# Designing a minibinder against serine protease inhibitor Kazal-type 1

The binder covers a patch of serine protease inhibitor Kazal-type 1 made of proline-rich loops, a short strand and one side of a helix. It starts as a 92-residue helical protein that makes contact through its first, fourth and fifth helices. All structures and binding effects here are computed, and none is measured experimentally.

Target sequence: MSSYLQGCRGYTVVLNSQFPETSEYRTPNCNQYKLPGCPRDLSPVCGSDMATYPNECTLCMKIREDGHDIKIIRSGPC

Starting binder: SKKALAKALIMLILAKKDEDIKKARDILKEMKKNGFDIDDVDELAEALKDGDEDEKIKAIIKILKIIIKEVDDEDLKNNAKNLLKIFKSWLN

The predicted pose of the binder on its target:
Amino acid sequence: MSSYLQGCRGYTVVLNSQFPETSEYRTPNCNQYKLPGCPRDLSPVCGSDMATYPNECTLCMKIREDGHDIKIIRSGPC
Amino acid sequence: SKKALAKALIMLILAKKDEDIKKARDILKEMKKNGFDIDDVDELAEALKDGDEDEKIKAIIKILKIIIKEVDDEDLKNNAKNLLKIFKSWLN
């Protein structure tokens, strides 16, 4: 039982140290991409729709598909 | 809990750092102990650590499918489904 709690805590601390903390609320730079082709680069962002995207380009694809804006609320996963 | 373990694993695989990927095996082991239907922990962990791009993506897809099947939290399921769709598109 105690091993479950210990593992969860340690992983939370590790994940926080991997991404720069930023409270930035910004518009993605979608004009730089030639959609629908996105790179397979892992540079995750958290969208204002509370979904995690593997990179900014894939968030831009979602904007195009859904037809409404999504902002980046932080660098890294939600 | 299943939710916390699944969340931690998703965060680790998206982090892309070698040190954090080494910890993925430990999380996968704990998930199997907590009732996730994981056939071969070592196979998935090795693919995440040393696999080529396609092998890593395929391992990520397998993990996301397990999470979607086994976790009851709707927000985590929906986030995992979004990621699954994107990673599948990367193989095609």

Each trial makes substitutions in the binder's parent sequence, meaning the best design so far.

## Trial 1: L12->K + L14->R + D20->L

Binder L14 packs against target P44 and P77, while L12 and D20 make no steady contact. Is this variant predicted to out-bind the parent sequence?

No, it falls far short, with no reliable docking. Arginine may be a poor match for the nonpolar proline rings, although the other substitutions could also disturb the binder's fold.

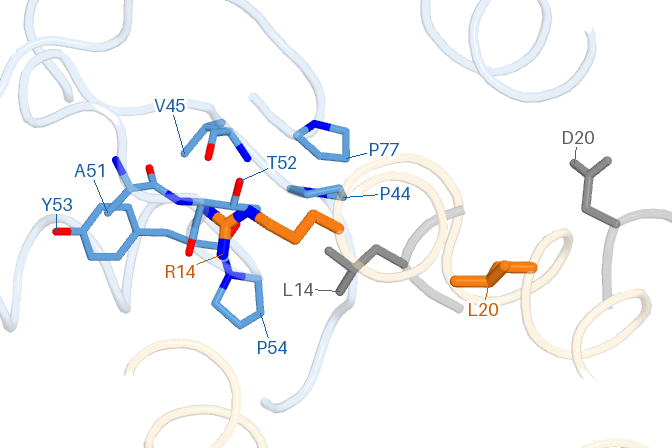
L14->R and D20->L are overlaid on the parent's pose with target P44, T52 and P77, with old side chains gray, new ones orange and target residues blue. Each close-up shows one of several predicted models, with close polar atoms joined by dashes; the text follows the consensus of the predictions, so the two can differ.

## Trial 2: L12->M + N79->L

Binder N79 hydrogen-bonds to the backbone of target T52, and L12 has no regular partner. Would the variant be a stronger or a weaker candidate for binding?

Much weaker, the prediction suggests, and its placement is uncertain. Leucine's side chain cannot hydrogen-bond, which may leave the target's strand unsatisfied, though L12->M could contribute.

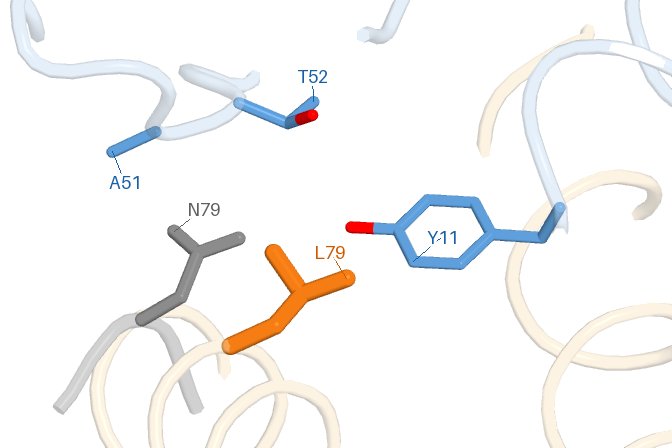
N79->L is shown with target A51 and T52.

## Trial 3: L14->E + K23->H + E30->K

Of these binder residues, only L14 steadily touches the target, at P44 and P77. Is the predicted effect on affinity enhancing, neutral or detrimental?

Strongly detrimental, leaving no convincing complex. Both charges have now fared badly at binder position 14, hinting at a nonpolar site, though neither was tried alone.

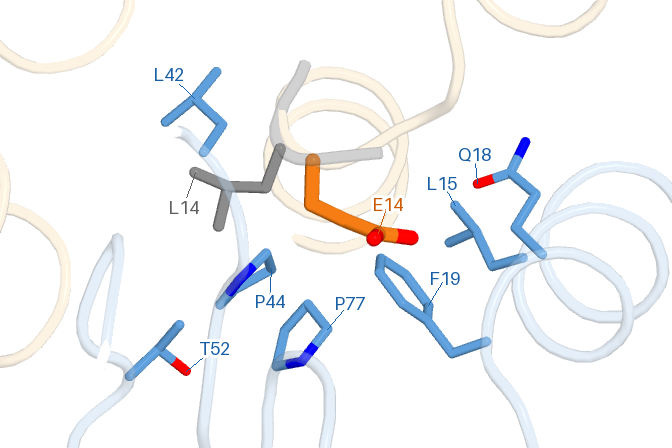
L14->E is overlaid on the parent's pose near target L42, P44 and P77.

## Trial 4: A15->G + L83->K

Binder L83 rests on target T52 and P54, while A15 is a loop residue without steady contacts. What is the computed verdict for binding: a help, a hindrance or neither?

A serious hindrance, with no dependable pose. Lysine probably pays a price for burying its charge against the proline, and glycine may loosen the loop.

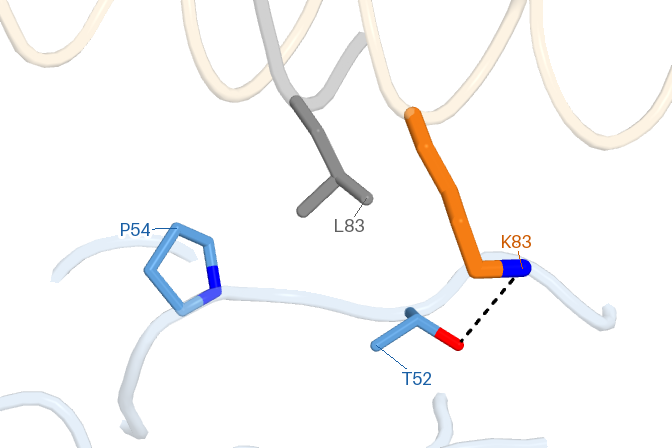
L83->K is shown beside target T52 and P54.

## Trial 5: N34->H + E53->D + F87->L

Binder E53 packs against target R40 and forms a salt bridge with it. Binder F87 lies on target L42 and P54, and N34 has no stable contact. Can the variant beat its parent in predicted binding?

No, it ties, and the parent stays. The shorter D53 loses the salt bridge, and L87 keeps only target P54, while binder L14 picks up target L42. The bridge appears dispensable, and a smaller nonpolar residue seems adequate at 87.

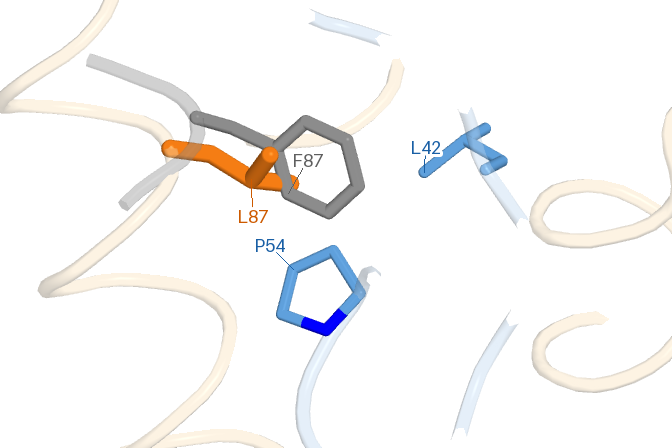
F87->L is shown with target L42 and P54.

## Trial 6: A15->P + D54->A

Binder D54 also forms a salt bridge with target R40, whereas A15 has no lasting contact. Should we expect stronger or weaker binding?

Neither; it seems equivalent, so the parent is retained. Neither new residue holds onto the target. Exposed salt bridges compete with water, which may explain why this one is so little missed.

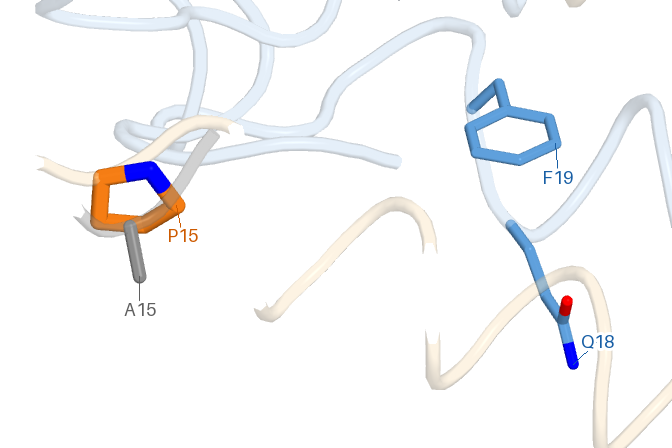
A15->P is shown with target Q18 and F19.

## Trial 7: K23->E + I27->L + N79->D

Binder N79 bonds to the backbone of target T52, while K23 and I27 lack steady contacts. How would you class the modelled effect on affinity: enhancing, neutral or detrimental?

Neutral, and the parent is unchanged. D79 keeps the backbone bond and also hydrogen-bonds to the side chain of target T52. Aspartate has asparagine's shape and can accept hydrogen bonds, which plausibly lets it serve where leucine cannot.

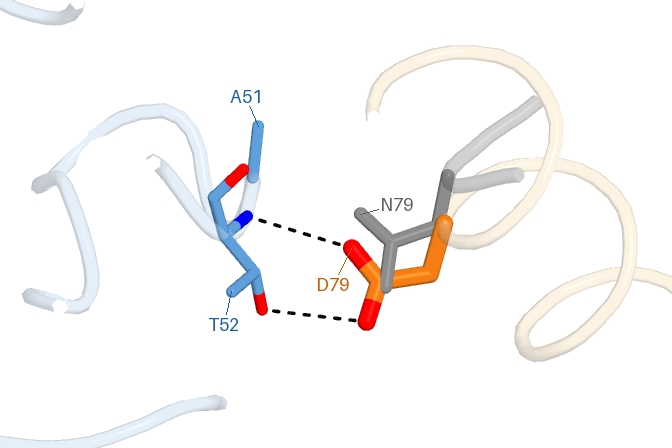
N79->D is shown beside target A51 and T52.

## Trial 8: A15->S + K85->R

Neither binder A15, in a loop, nor K85, on the fifth helix, consistently touches the target. Is the pair predicted to help binding, hinder it or do neither?

It helps, and both substitutions enter the parent sequence. S15 makes no steady contact, and R85 sits near the like charge of target K62, so the contacts do not explain the gain.

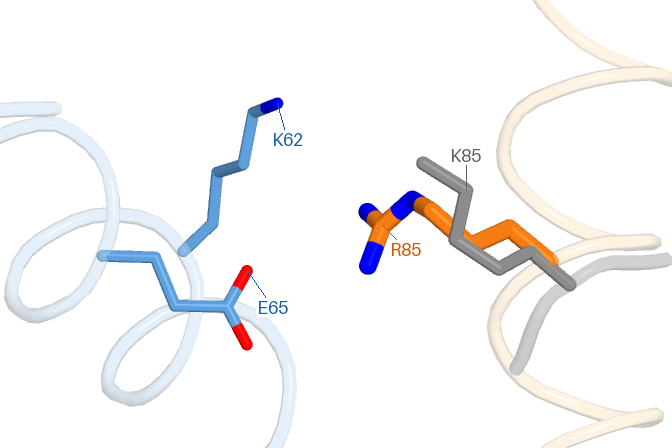
K85->R is shown with target K62 and E65.

## Trial 9: I13->F + N79->I + N82->W

Binder I13 grazes target L42. In the current parent, N79 packs on target T52 and bonds to its backbone and side chain, while N82 touches target A51 and bonds to the T52 backbone. Can this variant out-bind the parent in the model?

No, it falls well short and finds no credible pose. As in trial 2, position 79 loses its polar group, a likely cost, but either new aromatic ring might also crowd the interface.

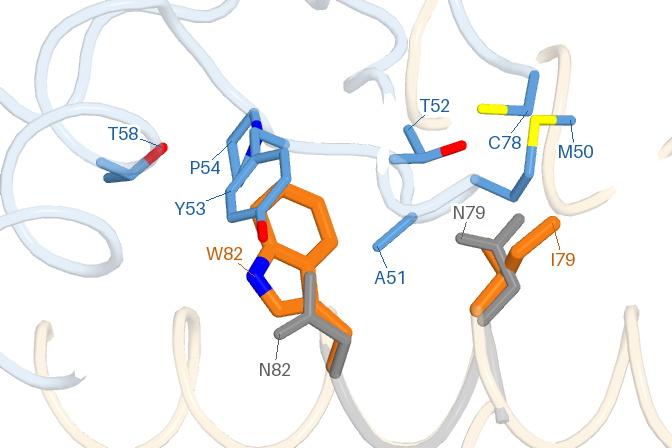
N82->W and N79->I are overlaid on the parent's pose near target A51, T52 and Y53.

## Trial 10: M11->Y + E70->N + L91->Q

Binder M11 packs on target F19 and P77, L91 brushes target R40, and E70 has no steady partner. Is this a stronger or a weaker candidate for binding?

Stronger, by prediction, and all three are carried forward. Y11 keeps only target P77, and N70 and Q91 make no steady contact. Binder D54 and I57 also let go of target R40. Aromatic rings often stack well on proline, but the contacts offer no clear explanation.

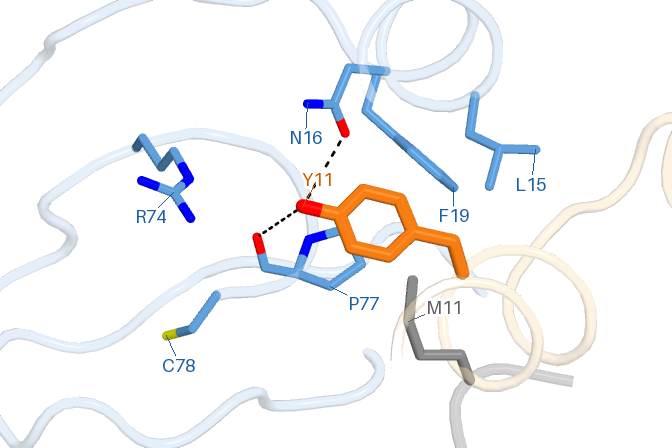
M11->Y is shown with target F19, P77 and C78.

## Trial 11: L12->Y + I86->P

Binder I86 sits against target Y53, P54 and T58, while L12 still has no regular contact. Is the expected effect on affinity enhancing, neutral or detrimental?

Severely detrimental, with no trustworthy binding mode. Proline lacks the backbone NH that a helix needs and probably distorts the fifth helix. However, every variant that replaces binder L12 has fared badly, so it may matter to the fold.

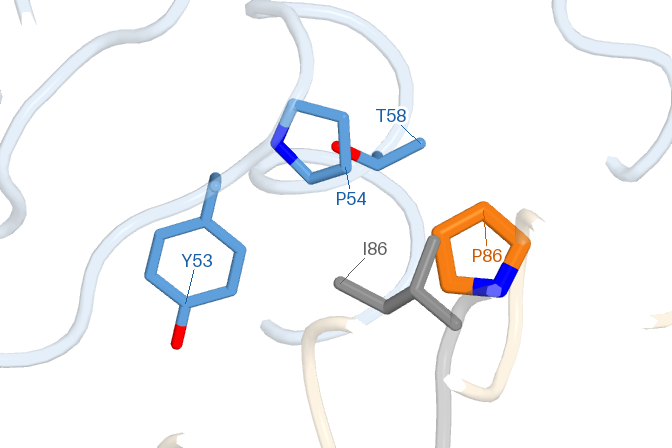
I86->P is shown against target Y53, P54 and T58.

## Trial 12: L14->M + N82->F

Binder L14 packs on target P44 and P77, and N82 bonds to the backbone of target T52. What is your verdict on predicted binding: help, hindrance or neither?

A help, and both substitutions join the parent. The pose shifts, with M14 touching target L42, T52, P54 and P77, and F82 lying on target Y53, T58 and K62. Flexible methionine and a flat ring plausibly fill this surface better, though their shares cannot be separated.

Binder Y11 now reaches target C78, K16 bonds to the target L42 backbone, and N79 packs on target A51. Binder L83 and the side-chain bond of N79 leave the side chain of target T52, and binder R85 moves away from target K62.

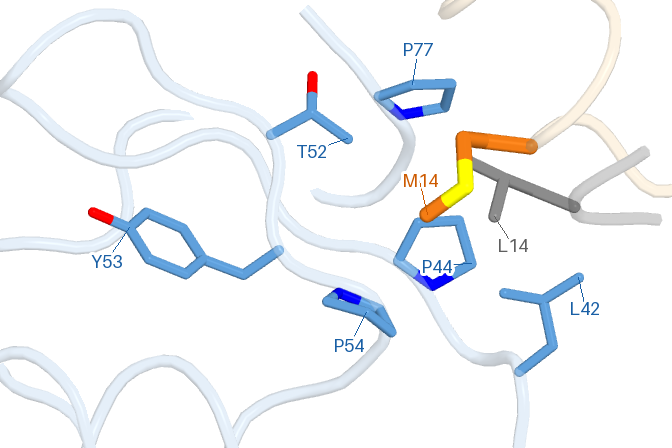
L14->M is shown among target L42, T52, P54 and P77.

## Trial 13: F82->L + N92->D

Binder F82 covers target Y53, T58 and K62, and the terminal N92 only skims target R40. Is the variant expected to out-bind its parent?

No, it falls short. D92 makes a backbone hydrogen bond to target R40, but L82 retains only target Y53. As the pose moves, binder Y11 loses target C78 and binder I86 loses target M61. Leucine seems unable to span the surface that the ring covers, although N92->D may play a part.

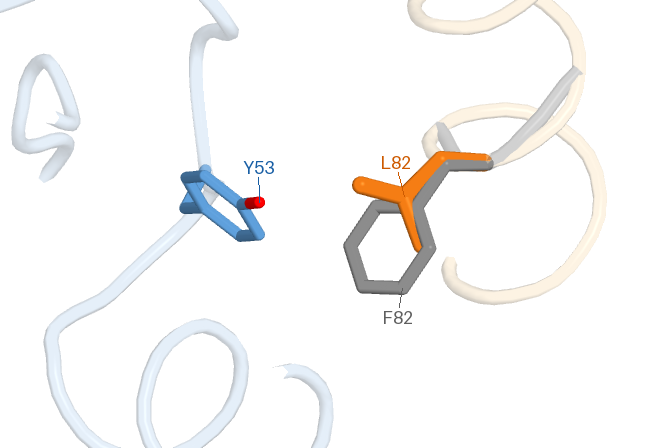
F82->L is shown near target Y53, with the old binder overlaid on the new pose.

## Trial 14: I27->M + K49->I + E53->K

None of these binder residues, on the second, third and fourth helices, steadily touches the target in the current parent. Would you expect stronger or weaker binding?

Stronger, it seems, and the parent takes all three. K53 makes only glancing contact with target R40, and M27 and I49 have no steady partners. The pose adjusts so that binder K16 packs on target L42 and P44. The benefit may be indirect, and no single substitution can be credited.

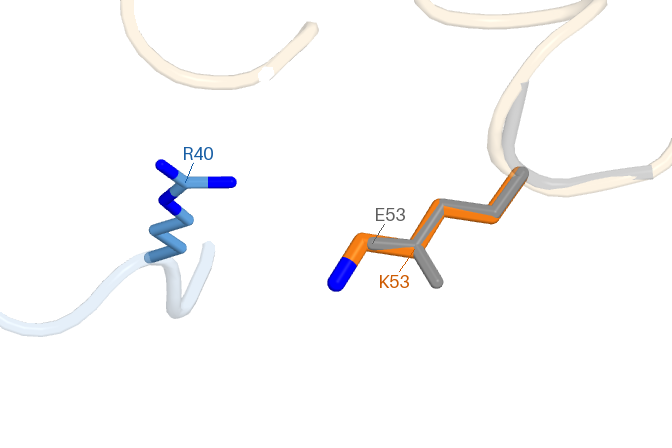
E53->K is shown near target R40.

## Trial 15: F82->G + F87->W

Binder F82 packs on target Y53, T58 and K62, and F87 on target P54. Is the computed effect on affinity enhancing, neutral or detrimental?

Heavily detrimental, and the binder is no longer placed reliably. Glycine removes the ring and tends to destabilize helices, while tryptophan may be too large at 87. Either could be responsible.

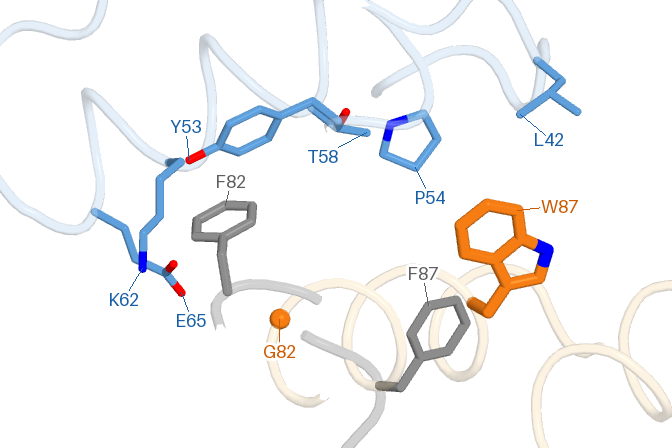
F82->G and F87->W are shown with target Y53, P54, T58 and K62.

## Trial 16: Y11->H + F87->M + S89->G

Binder Y11 rests on target P77 and C78, F87 touches target P54, and S89 makes a backbone hydrogen bond to target R40. Do these substitutions help predicted binding, hinder it or do neither?

Neither, really, so the parent stands. All those contacts survive, and H11 adds a bond to the target C78 backbone, while binder M14 loses target L42 and P77. Gains and losses may cancel. Glycine can keep the bond at 89 because it uses the binder's backbone.

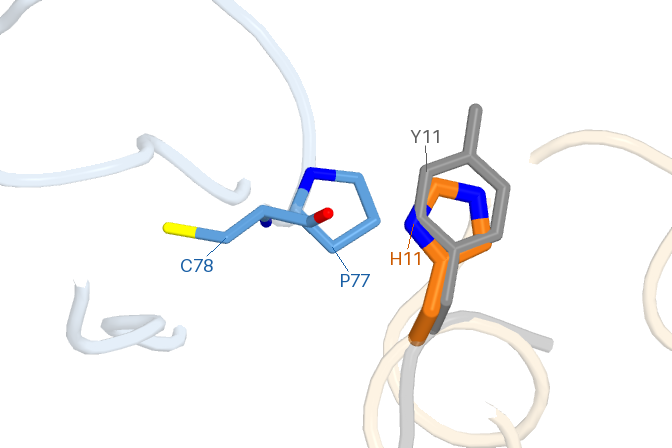
Y11->H is shown beside target P77 and C78.

## Trial 17: M14->W + R85->Y + W90->V

Binder M14 touches target L42, T52, P54 and P77, and R85 now forms a salt bridge with target E65. Binder W90 covers target R40, D41, L42 and P54, with a backbone bond to R40. Can the variant out-bind the parent computationally?

No, it falls far behind, without a well-defined complex. Tryptophan may overfill the site at 14, tyrosine cannot form the salt bridge, and valine offers far less surface at 90. Any of these could account for the loss.

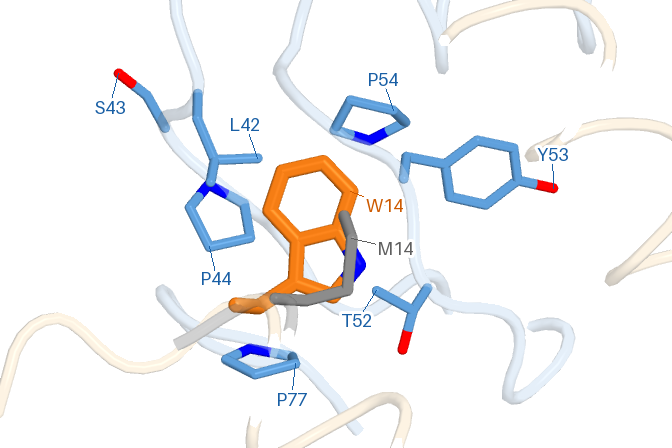
M14->W is overlaid on the parent's pose among target L42, T52, P54 and P77.

## Trial 18: M14->I + F87->I

Binder M14 lies against target L42, T52, P54 and P77, and F87 also meets target P54. Is this a stronger or a weaker candidate for binding?

Far weaker in the prediction, with no secure docking. Isoleucine branches right beside the backbone, so it may fit poorly where leucine and methionine are both accepted. That reasoning applies to either position.

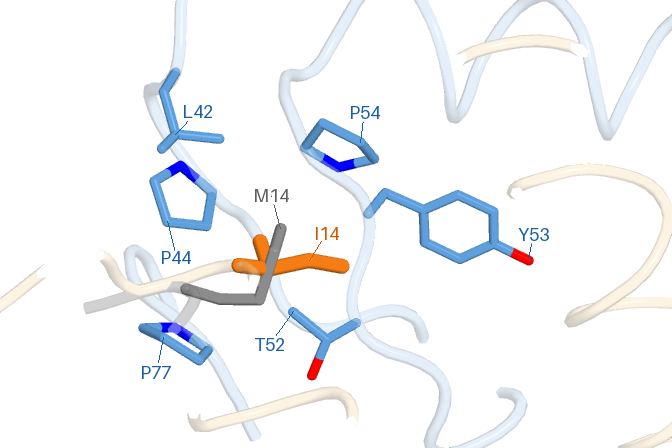
M14->I is shown with target L42, T52, P54 and P77.

## What this target wants from a binder

The best design comes from trial 14 and combines the substitutions of trials 8, 10, 12 and 14. It is predicted to bind far better than the start, with a confidently modelled interface.

Final binder: SKKALAKALIYLIMSKKDEDIKKARDMLKEMKKNGFDIDDVDELAEALIDGDKDEKIKAIIKILKIIIKNVDDEDLKNNAKFLLRIFKSWQN

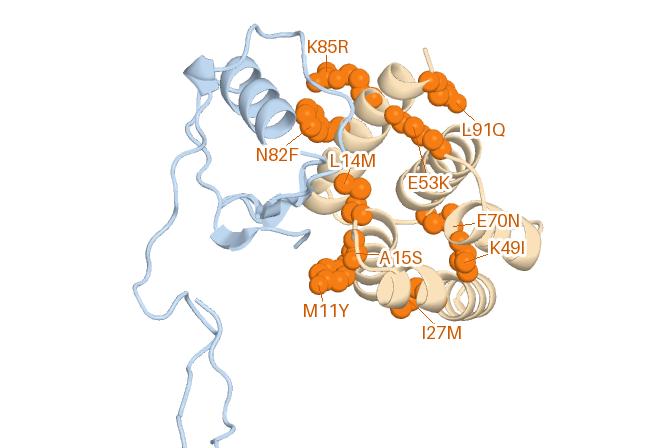
The final complex shows the target in pale blue, the binder in pale orange and the side chains that differ from the start as orange spheres.

The predictions favor nonpolar packing around target P54, supplied by binder M14, L83, I86, F87 and W90. Methionine suits position 14, and phenylalanine, leucine or methionine serves at 87. Rings are favored around this centre: F82 on target Y53, T58 and K62, W90 along target R40 to L42, and tyrosine or histidine at 11 against target P77 and C78.

Polar contacts complete the modelled interface. Binder position 79 favors asparagine or aspartate for bonding to the target T52 backbone. Binder K16 bonds to the target L42 backbone, R85 pairs with target E65, and the binder's C-terminal backbone bonds to target R40. The original salt bridges to R40 appear optional.

The predictions argue against charge at binder positions 14 and 83, nonpolar residues at 79, tryptophan or isoleucine at 14 and 87, shrinking F82 or W90, proline at 86, and replacing L12. Each of these warnings is an inference from substitutions made in combination.